# Side-chain replacements in an antibody Fv modelled against an ABM domain-containing protein

The starting design is an antibody Fv that sits against helices, strands and a loop of its target, an ABM domain-containing protein. All structures and effects on binding come from computational prediction, and none is measured.

Target sequence: MSEQIRLVILITTLPGRGHEQIAAFERLAPTVRAEEGCLRYDLHQVAGDPDRFVLIEQWAGRQALDAHDAAPHMVEADAANKAFRAGPAEVIRLAADPVA

Starting design: VH: QVQLQQWGAGLLKPSETLSLTCAVYGGPFARKYWSWIRQPPGKGLEWIGEINENGWTNYNPSLKSRVTMSVDTSKNQFSLKVSSVTAADTAVYFCARRRFYTPGLDVWGKGTTVTVSS VL: QSVLTQPPSASGTPGQRVSISCSGSSSNIGSNEVWWYQQLPGTAPKLLIFDNNERPSGVPDRFSGSKSGTSASLAISGLRSEDEADYYCAALDNSLNATVFGTGTKVTVL

Computed backbone of the complex, before any changes:
């Protein structure tokens, strides 16, 4: 099986629209967390900046992440996100294991 | 299984606008970056830019002033325009796909030859 | 603009090992993963190696990649006539926020 994949996703909303990112995440997260191979899916708002967020993702392997990317709920969510996001999210792929 | 089919005008005069389109079959359009790459005759590959299903773009800085990409999600298509072409824009143009979490271009179109004549 | 430097050619006989170097800088290979493309004559490039040393499904294990510092290398062991192609390395360049390709290496099987 593939090694686990750990992602940090940096998200910026249009000014004053951070609440829409939160609402969208609250609607989406239960479905994502139920996906086969989803180990972590948590959104954090940046302290002191209501329009910036960090999404922490952890997946059992590449196949799980590829299925997630193709899932209808993600396609729908990404289409809706354009209305309130300031641009594409930045994707940071971490090493599989955290530093001890 | 994912296939990219590309088309567009192959012969242009200097100062015209190059316009190419790429259609995606056999896989999801969302959560991918759709790229254009070109290769002048006998030369190497040059990355032009990428676009996602939301219309967000990232362009090669050396071409950014002349490049516009667009997407039509209802048809699973994306397009490239290069304005004010010169002989230096003569190349085979490829469309390609990358997954959102990795930079590798894992599916490529077959290429469209574009010649800029005098 | 930064470009990744490769030798223009490499050659070997069937069964030999051929290595192709790819030299970059701290803003590209030094900071980011390297991937490799094979381009058979008259065809589009095909992804051969991603994430420095990973092979996509269907790529034989005689192709291997490595990265050290600001340089990368592609090795072809057990060279076969069908390996005659052009090979390109690539990496994201942070200063350009753009993908940069290597200059390309033509591999000839003698």
């Amino acid at each position: 099986m593939s090694e686990q994949i750990r992602l940090v996703i940096l998200i910026t909303t249009l000014p004053g629209r951070g609440h829409e990112q939160i609402a969208a995440f609250e609607r989406l997260a239960p479905t994502v967390r139920a996906e086969e191979g989803c180990l972590r899916y948590d959104l954090h708002q940046v302290a002191g900046d209501p329009d910036r967020f960090v999404l922490i993702e952890q997946w059992a392997g590449r196949q799980a992440l590829d299925a997630h990317d193709a899932a209808p709920h993600m396609v729908e969510a990404d289409a809706a996100n354009k209305a309130f996001r300031a641009g594409p999210a930045e994707v940071i792929r971490l090493a599989a294991d955290p530093v001890a | 299984q994912v296939q990219l089919q590309q088309w567009g005008a192959g012969l242009l005069k200097p100062s015209e606008t190059l316009s190419l389109t790429c259609a995606v079959y056999g896989g999801p359009f969302a959560r991918k970056y759709w790229s254009w790459i070109r290769q002048p005759p006998g030369k190497g590959l040059e990355w032009i830019g990428e676009i996602n299903e939301n219309g967000w773009t990232n362009y090669n800085p050396s071409l950014k002033s002349r490049v516009t990409m667009s997407v039509d999600t209802s048809k699973n298509q994306f397009s490239l325009k290069v304005s004010s072409v010169t002989a230096a824009d003569t190349a085979v143009y490829f469309c390609a796909r990358r997954r959102f979490y990795t930079p590798g271009l894992d599916v490529w179109g077959k290429g469209t030859t574009v010649t800029v004549s005098s | 603009q930064s470009v990744l430097t490769q030798p223009p050619s490499a050659s070997g006989t069937p069964g030999q090992r051929v290595s192709i170097s790819c030299s970059g800088s701290s803003s590209n290979i030094g900071s980011n993963e390297v991937w490799w493309y094979q381009q058979l004559p008259g065809t589009a490039p095909k992804l051969l190696i991603f994430d420095n040393n990973e092979r996509p499904s269907g790529v034989p294990d005689r192709f291997s990649g490595s990265k050290s510092g600001t340089s990368a290398s592609l090795a072809i062991s057990g060279l076969r006539s069908e390996d005659e192609a052009d090979y390109y390395c690539a990496a994201l360049d942070n200063s350009l926020n753009a993908t940069v390709f290597g200059t390309g290496t033509k591999v000839t099987v003698l």

Binder residues are labelled heavy or light, and unlabelled residues belong to the target. Numbering is sequential along each chain and follows no antibody scheme.

In CDR-H1, heavy R31 forms salt bridges with D69 and D78 and lies against M74. In CDR-H2, heavy N54 touches K82, heavy W56 rests on G87 and P88, and heavy E53 sits near the like charge of D78. In CDR-H3, heavy R99 pairs with D66 but approaches the positive R62, heavy F100 contacts D69 and V91, and heavy Y101 meets L7 and L65 while hydrogen bonding to D66. Light F50 leans on R62, and light D51 pairs with R93. Each trial alters, and is compared with, the working design, meaning the best so far.

Trial 1. The predicted affinity conferred by heavy T102Y far exceeds that of the starting design. The threonine, in CDR-H3, has no lasting contact with the target, whereas the tyrosine lies against the helical residues R62 and D66 and hydrogen bonds to D66. The pose also shifts: heavy R31 reaches V75 and the D69 backbone, heavy Y101 moves its hydrogen bond from D66 to E57, and heavy R99 draws away from R62. The gain probably reflects both the added ring and this resettling. The replacement is carried forward.

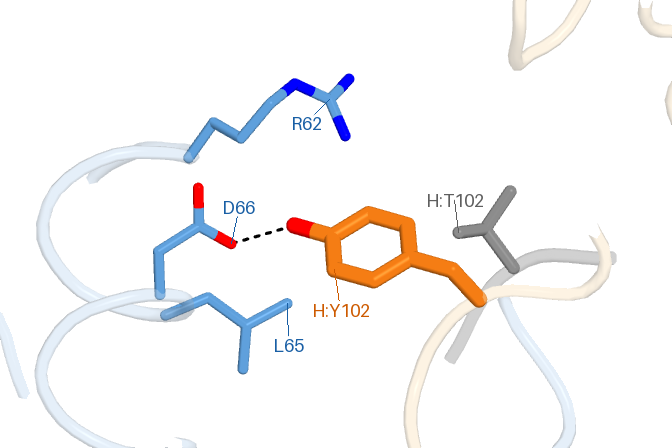
Heavy T102Y beside target R62, L65 and D66, with the old side chain in gray, the new one in orange and target residues in blue. Dashes in these pictures mark polar contacts in a single prediction; only those that persist from model to model count as bonds in the text.

Trial 2. It would seem that heavy N54F leaves predicted affinity for the target higher. The asparagine touches only K82, while the phenylalanine spans D78, A79 and K82. A flat, nonpolar ring plausibly suits this helix face, where an alanine methyl group adjoins the aliphatic stem of a lysine. Heavy F54 joins the working design.

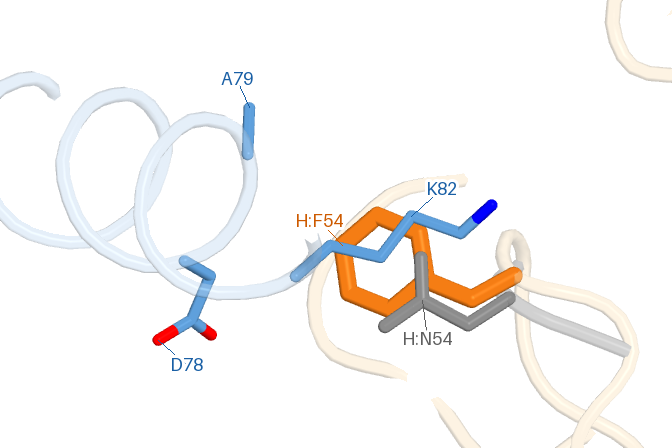
Heavy N54F with target D78, A79 and K82.

Trial 3. Heavy Y102R greatly weakens modelled binding to the target. The arginine exchanges the tyrosine's packing and hydrogen bond at D66 for a salt bridge, but heavy R99 loses its own bridge to that residue. The new charge also sits beside R62, so the binder appears to incur repulsion without a net gain in charge pairing. The tyrosine stays.

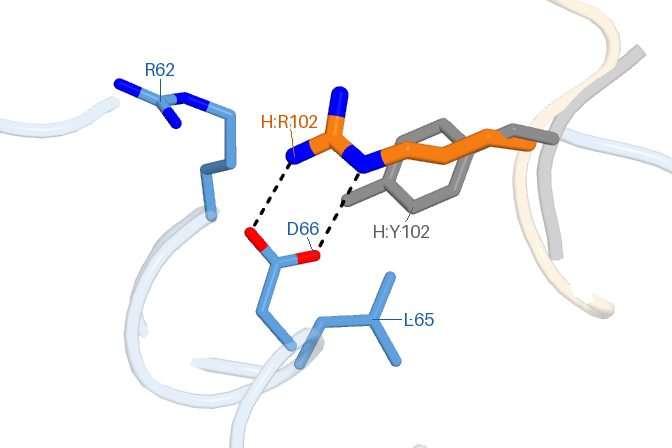
Heavy Y102R with target R62, L65 and D66.

Trial 4. Carrying heavy F54K, the binder is predicted to form a weaker interaction with the target than the working design does. The lysine makes a salt bridge with D78 and hydrogen bonds to D78 and K82, but it gives up the ring's contact with A79, and heavy E53 again lies near the negative D78. Polar bonds, which must compete with water, seem a poor exchange for nonpolar packing here. The replacement is dropped.

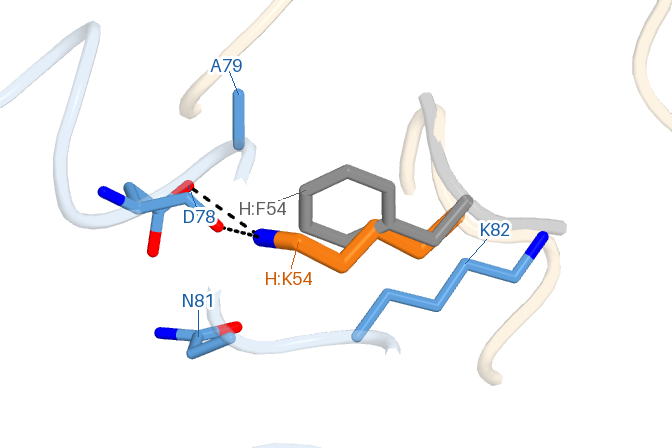
Heavy F54K among target D78, A79, N81 and K82.

Trial 5. Applied to this binder, heavy F54Y is predicted to be detrimental to binding. The tyrosine covers the same residues as the phenylalanine and adds hydrogen bonds to the backbone of D78 and A79, so the contacts alone do not explain the loss. The hydroxyl may cost more to strip of water than those bonds return, which would also fit the poorer showing of polar asparagine and lysine. Heavy F54 remains.

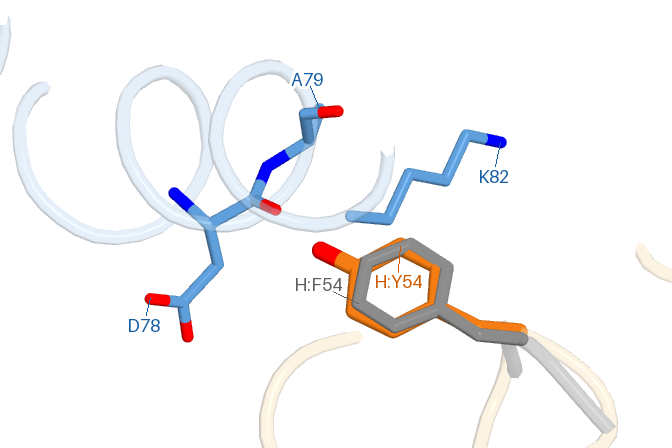
Heavy F54Y beside target D78, A79 and K82.

Trial 6. Consider heavy Y101W, which is expected to worsen binding sharply. In the working design, the tyrosine nestles among the strand residues L7 and E57 and the helical residues L65, H68 and D69, hydrogen bonding to E57 and H68. With tryptophan, the binder cannot be placed reliably, so its contacts are unknown. The indole may be too bulky for the site, and it lacks the hydroxyl. The working design is unchanged.

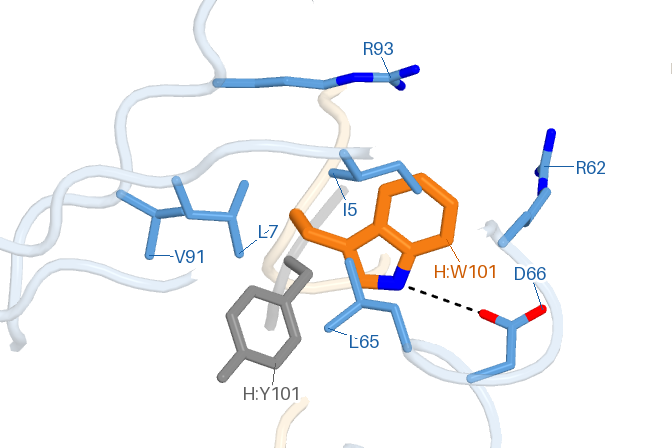
Heavy Y101W with target residues including L7, L65, D66 and V91.

Trial 7. The computed affinity conferred by heavy F100G trails far behind that of the working design. The phenylalanine lies on A89 and V91, whereas glycine only grazes V91. The binder shifts, and heavy R31, heavy F54 and heavy W56 lose V75, A79 and R85, respectively. Heavy K32 gains a salt bridge with D69, but heavy R99 moves back toward R62. The ring probably both covers a hydrophobic patch and steadies the pose, and it is retained.

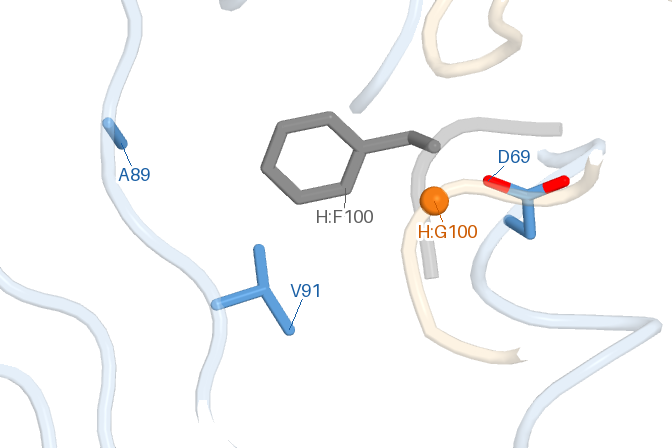
Heavy F100G with target D69, A89 and V91.

Trial 8. It would seem that heavy R31K leaves predicted affinity much lower. The arginine bridges D69 and D78, hydrogen bonds to the D69 backbone and lies along M74 and V75. The lysine reaches only D69, where it keeps a salt bridge. Positive charge alone appears insufficient, probably because spanning both aspartates takes the length and broad guanidinium group of arginine. Heavy R31 stays.

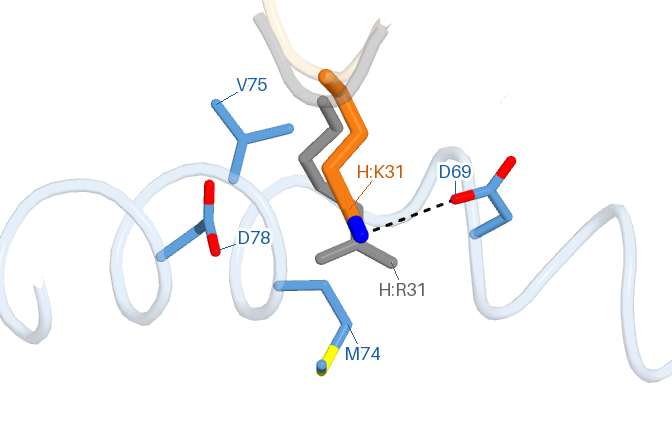
Heavy R31K among target D69, M74, V75 and D78.

Trial 9. Together, heavy Y101K and heavy Y102T greatly weaken predicted binding. Heavy K101 pairs with E57 and touches L7, D69 and V91, but lacks the tyrosine's contacts with L65 and H68. Heavy T102 hydrogen bonds to R62 and no longer engages D66. Because the threonine undoes trial 1, it probably contributes to the loss, while the lysine's own effect cannot be separated. Neither is kept.

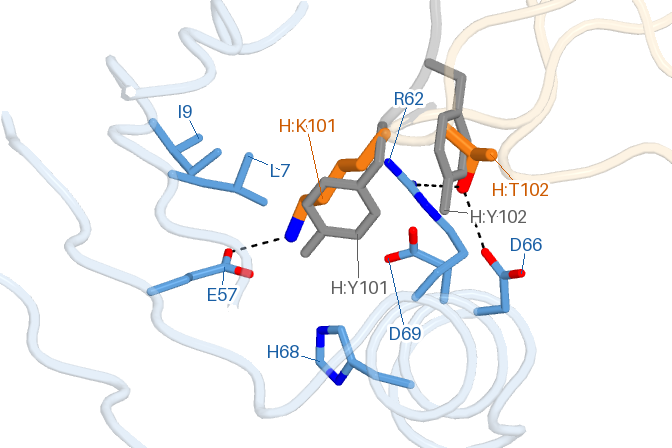
Heavy Y101K and heavy Y102T with target residues including L7, E57, R62 and D66.

Trial 10. Carrying light D51E, the binder forms a modelled interaction that roughly matches that of the working design. Either acid at this CDR-L2 position makes salt bridges with both R62 and R93. The flexible target arginines presumably accommodate the extra methylene group. The working design keeps light D51.

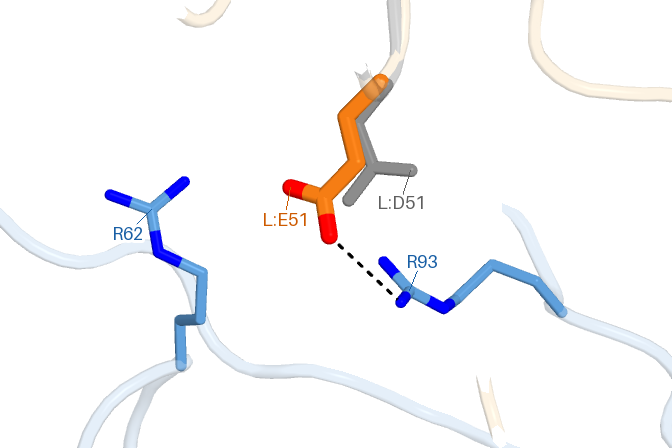
Light D51E beside target R62 and R93.

Trial 11. Applied together, heavy Y102E and light F50D are predicted to be highly detrimental to binding. Heavy E102 pairs with R62 and R93 but abandons D66, and light D50, in the framework, trades ring packing on R62 for a salt bridge. Heavy W56 also loses touch with R85. Clustering acids around these arginines apparently fails to make up for the lost aromatic surfaces, although neither replacement is tested alone. Both are dropped.

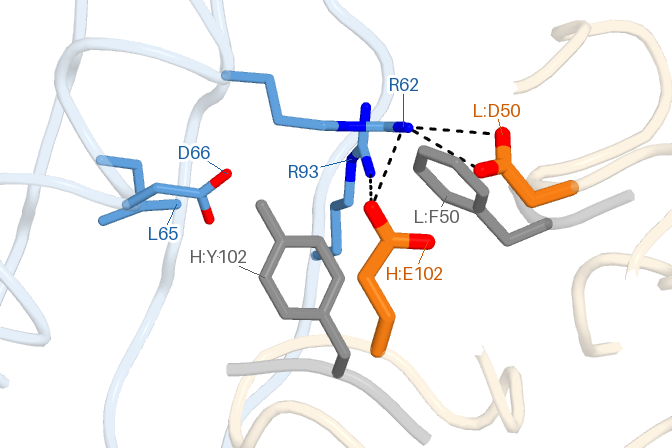
Heavy Y102E and light F50D with target R62, L65, D66 and R93.

Trial 12. Consider heavy R99D with heavy F100V, a pairing expected to worsen binding. Heavy D99 forfeits the salt bridge to D66 and sits near the like charge of D69, while heavy V100 keeps V91 but misses A89. The pose shifts, bringing heavy K32 into a salt bridge with D69 but drawing heavy R31 off V75 and heavy F54 off D78 and A79. The charge reversal, the smaller side chain or both could be responsible. Neither is carried forward.

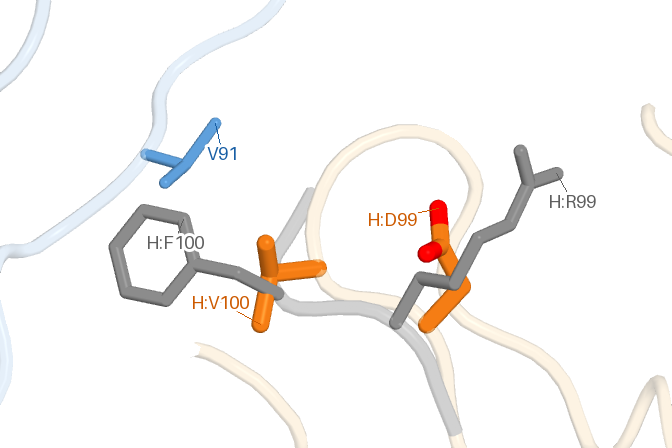
Heavy R99D and heavy F100V with target V91, the old binder being laid onto the new pose.

Trial 13. The predicted affinity conferred by heavy R99N and heavy Y102A falls far short of that of the working design. The original side chains both hold D66, the arginine by a salt bridge and the tyrosine by packing and a hydrogen bond. The variant has no dependable pose, so a lost grip on that helix is only a plausible explanation. The working design stands.

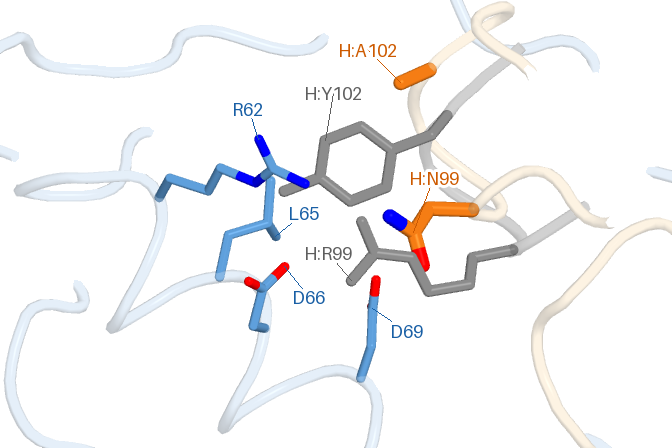
Heavy R99N and heavy Y102A with target R62, L65, D66 and D69.

Trial 14. It would seem that heavy G104N and light E33L together leave predicted affinity higher. Neither glycine nor asparagine at heavy 104, in CDR-H3, makes lasting contact with the target. In CDR-L1, light L33 lies against R93 as the glutamate does, but without the salt bridge. These contacts do not explain the gain. Asparagine might restrain the loop, or leucine might ease crowding of negative charge around R93, but neither can be credited alone. Both enter the working design.

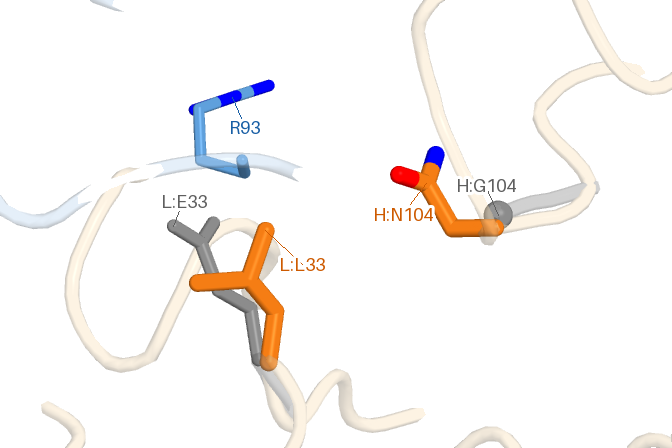
Heavy G104N and light E33L with target R93.

Trial 15. Heavy Y101H combined with light F50Y weakens computed binding. Heavy H101 still touches L7 and L65 and hydrogen bonds to D69, but it loses the tyrosine's bonds to E57 and H68. Light Y50 rests on R62 just as the phenylalanine does. The visible changes thus lie at the smaller histidine ring, though the trial does not separate the two effects. Neither replacement is kept.

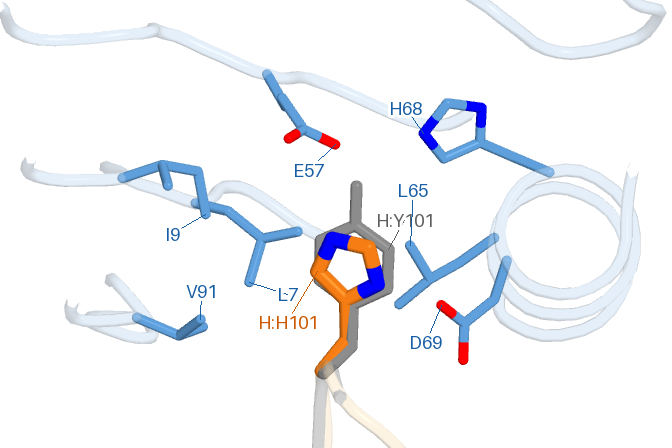
Heavy Y101H with target residues including L7, E57, L65, H68 and D69.

The best design overall is that of trial 14, which carries heavy N54F, heavy T102Y, heavy G104N and light E33L. Its predicted binding is far better than that of the starting design, and its interface is modelled with confidence.

Final design: VH: QVQLQQWGAGLLKPSETLSLTCAVYGGPFARKYWSWIRQPPGKGLEWIGEINEFGWTNYNPSLKSRVTMSVDTSKNQFSLKVSSVTAADTAVYFCARRRFYYPNLDVWGKGTTVTVSS VL: QSVLTQPPSASGTPGQRVSISCSGSSSNIGSNLVWWYQQLPGTAPKLLIFDNNERPSGVPDRFSGSKSGTSASLAISGLRSEDEADYYCAALDNSLNATVFGTGTKVTVL

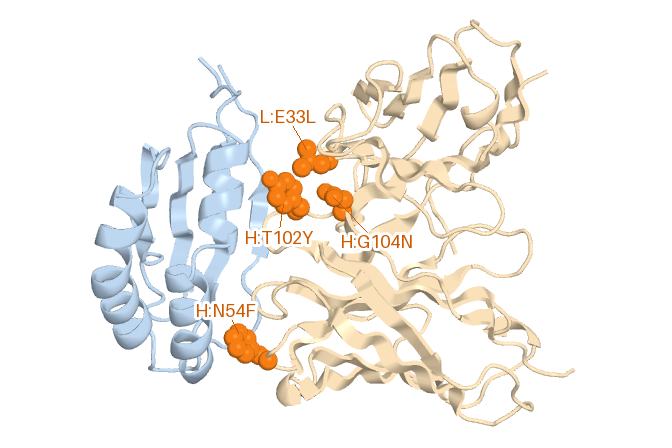
The final complex, with the target in pale blue, the binder in pale orange and the side chains that differ from the start as orange spheres.

Against this target, the predictions favor an aromatic CDR-H3 supported by well-placed arginines. Heavy F100 covers A89 and V91, heavy Y101 fits against L7 and L65 while bonding to E57 and H68, and heavy Y102 holds D66 alongside heavy R99. Heavy 31 calls for arginine to span D69 and D78, and heavy 54 does best with a nonpolar ring over A79 and K82. Heavy W56, which is never varied, covers the adjoining loop. Around R62 and R93, either acid serves at light 51, light F50 supplies packing, and light L33 is favored in company with heavy N104.

The predictions argue against removing the CDR-H3 rings, enlarging heavy 101 to tryptophan, putting lysine at heavy 31 or bringing positive charge up to R62. They also discourage trading ring packing for extra salt bridges or adding polarity at heavy 54, even though the surrounding target surface is rich in charge.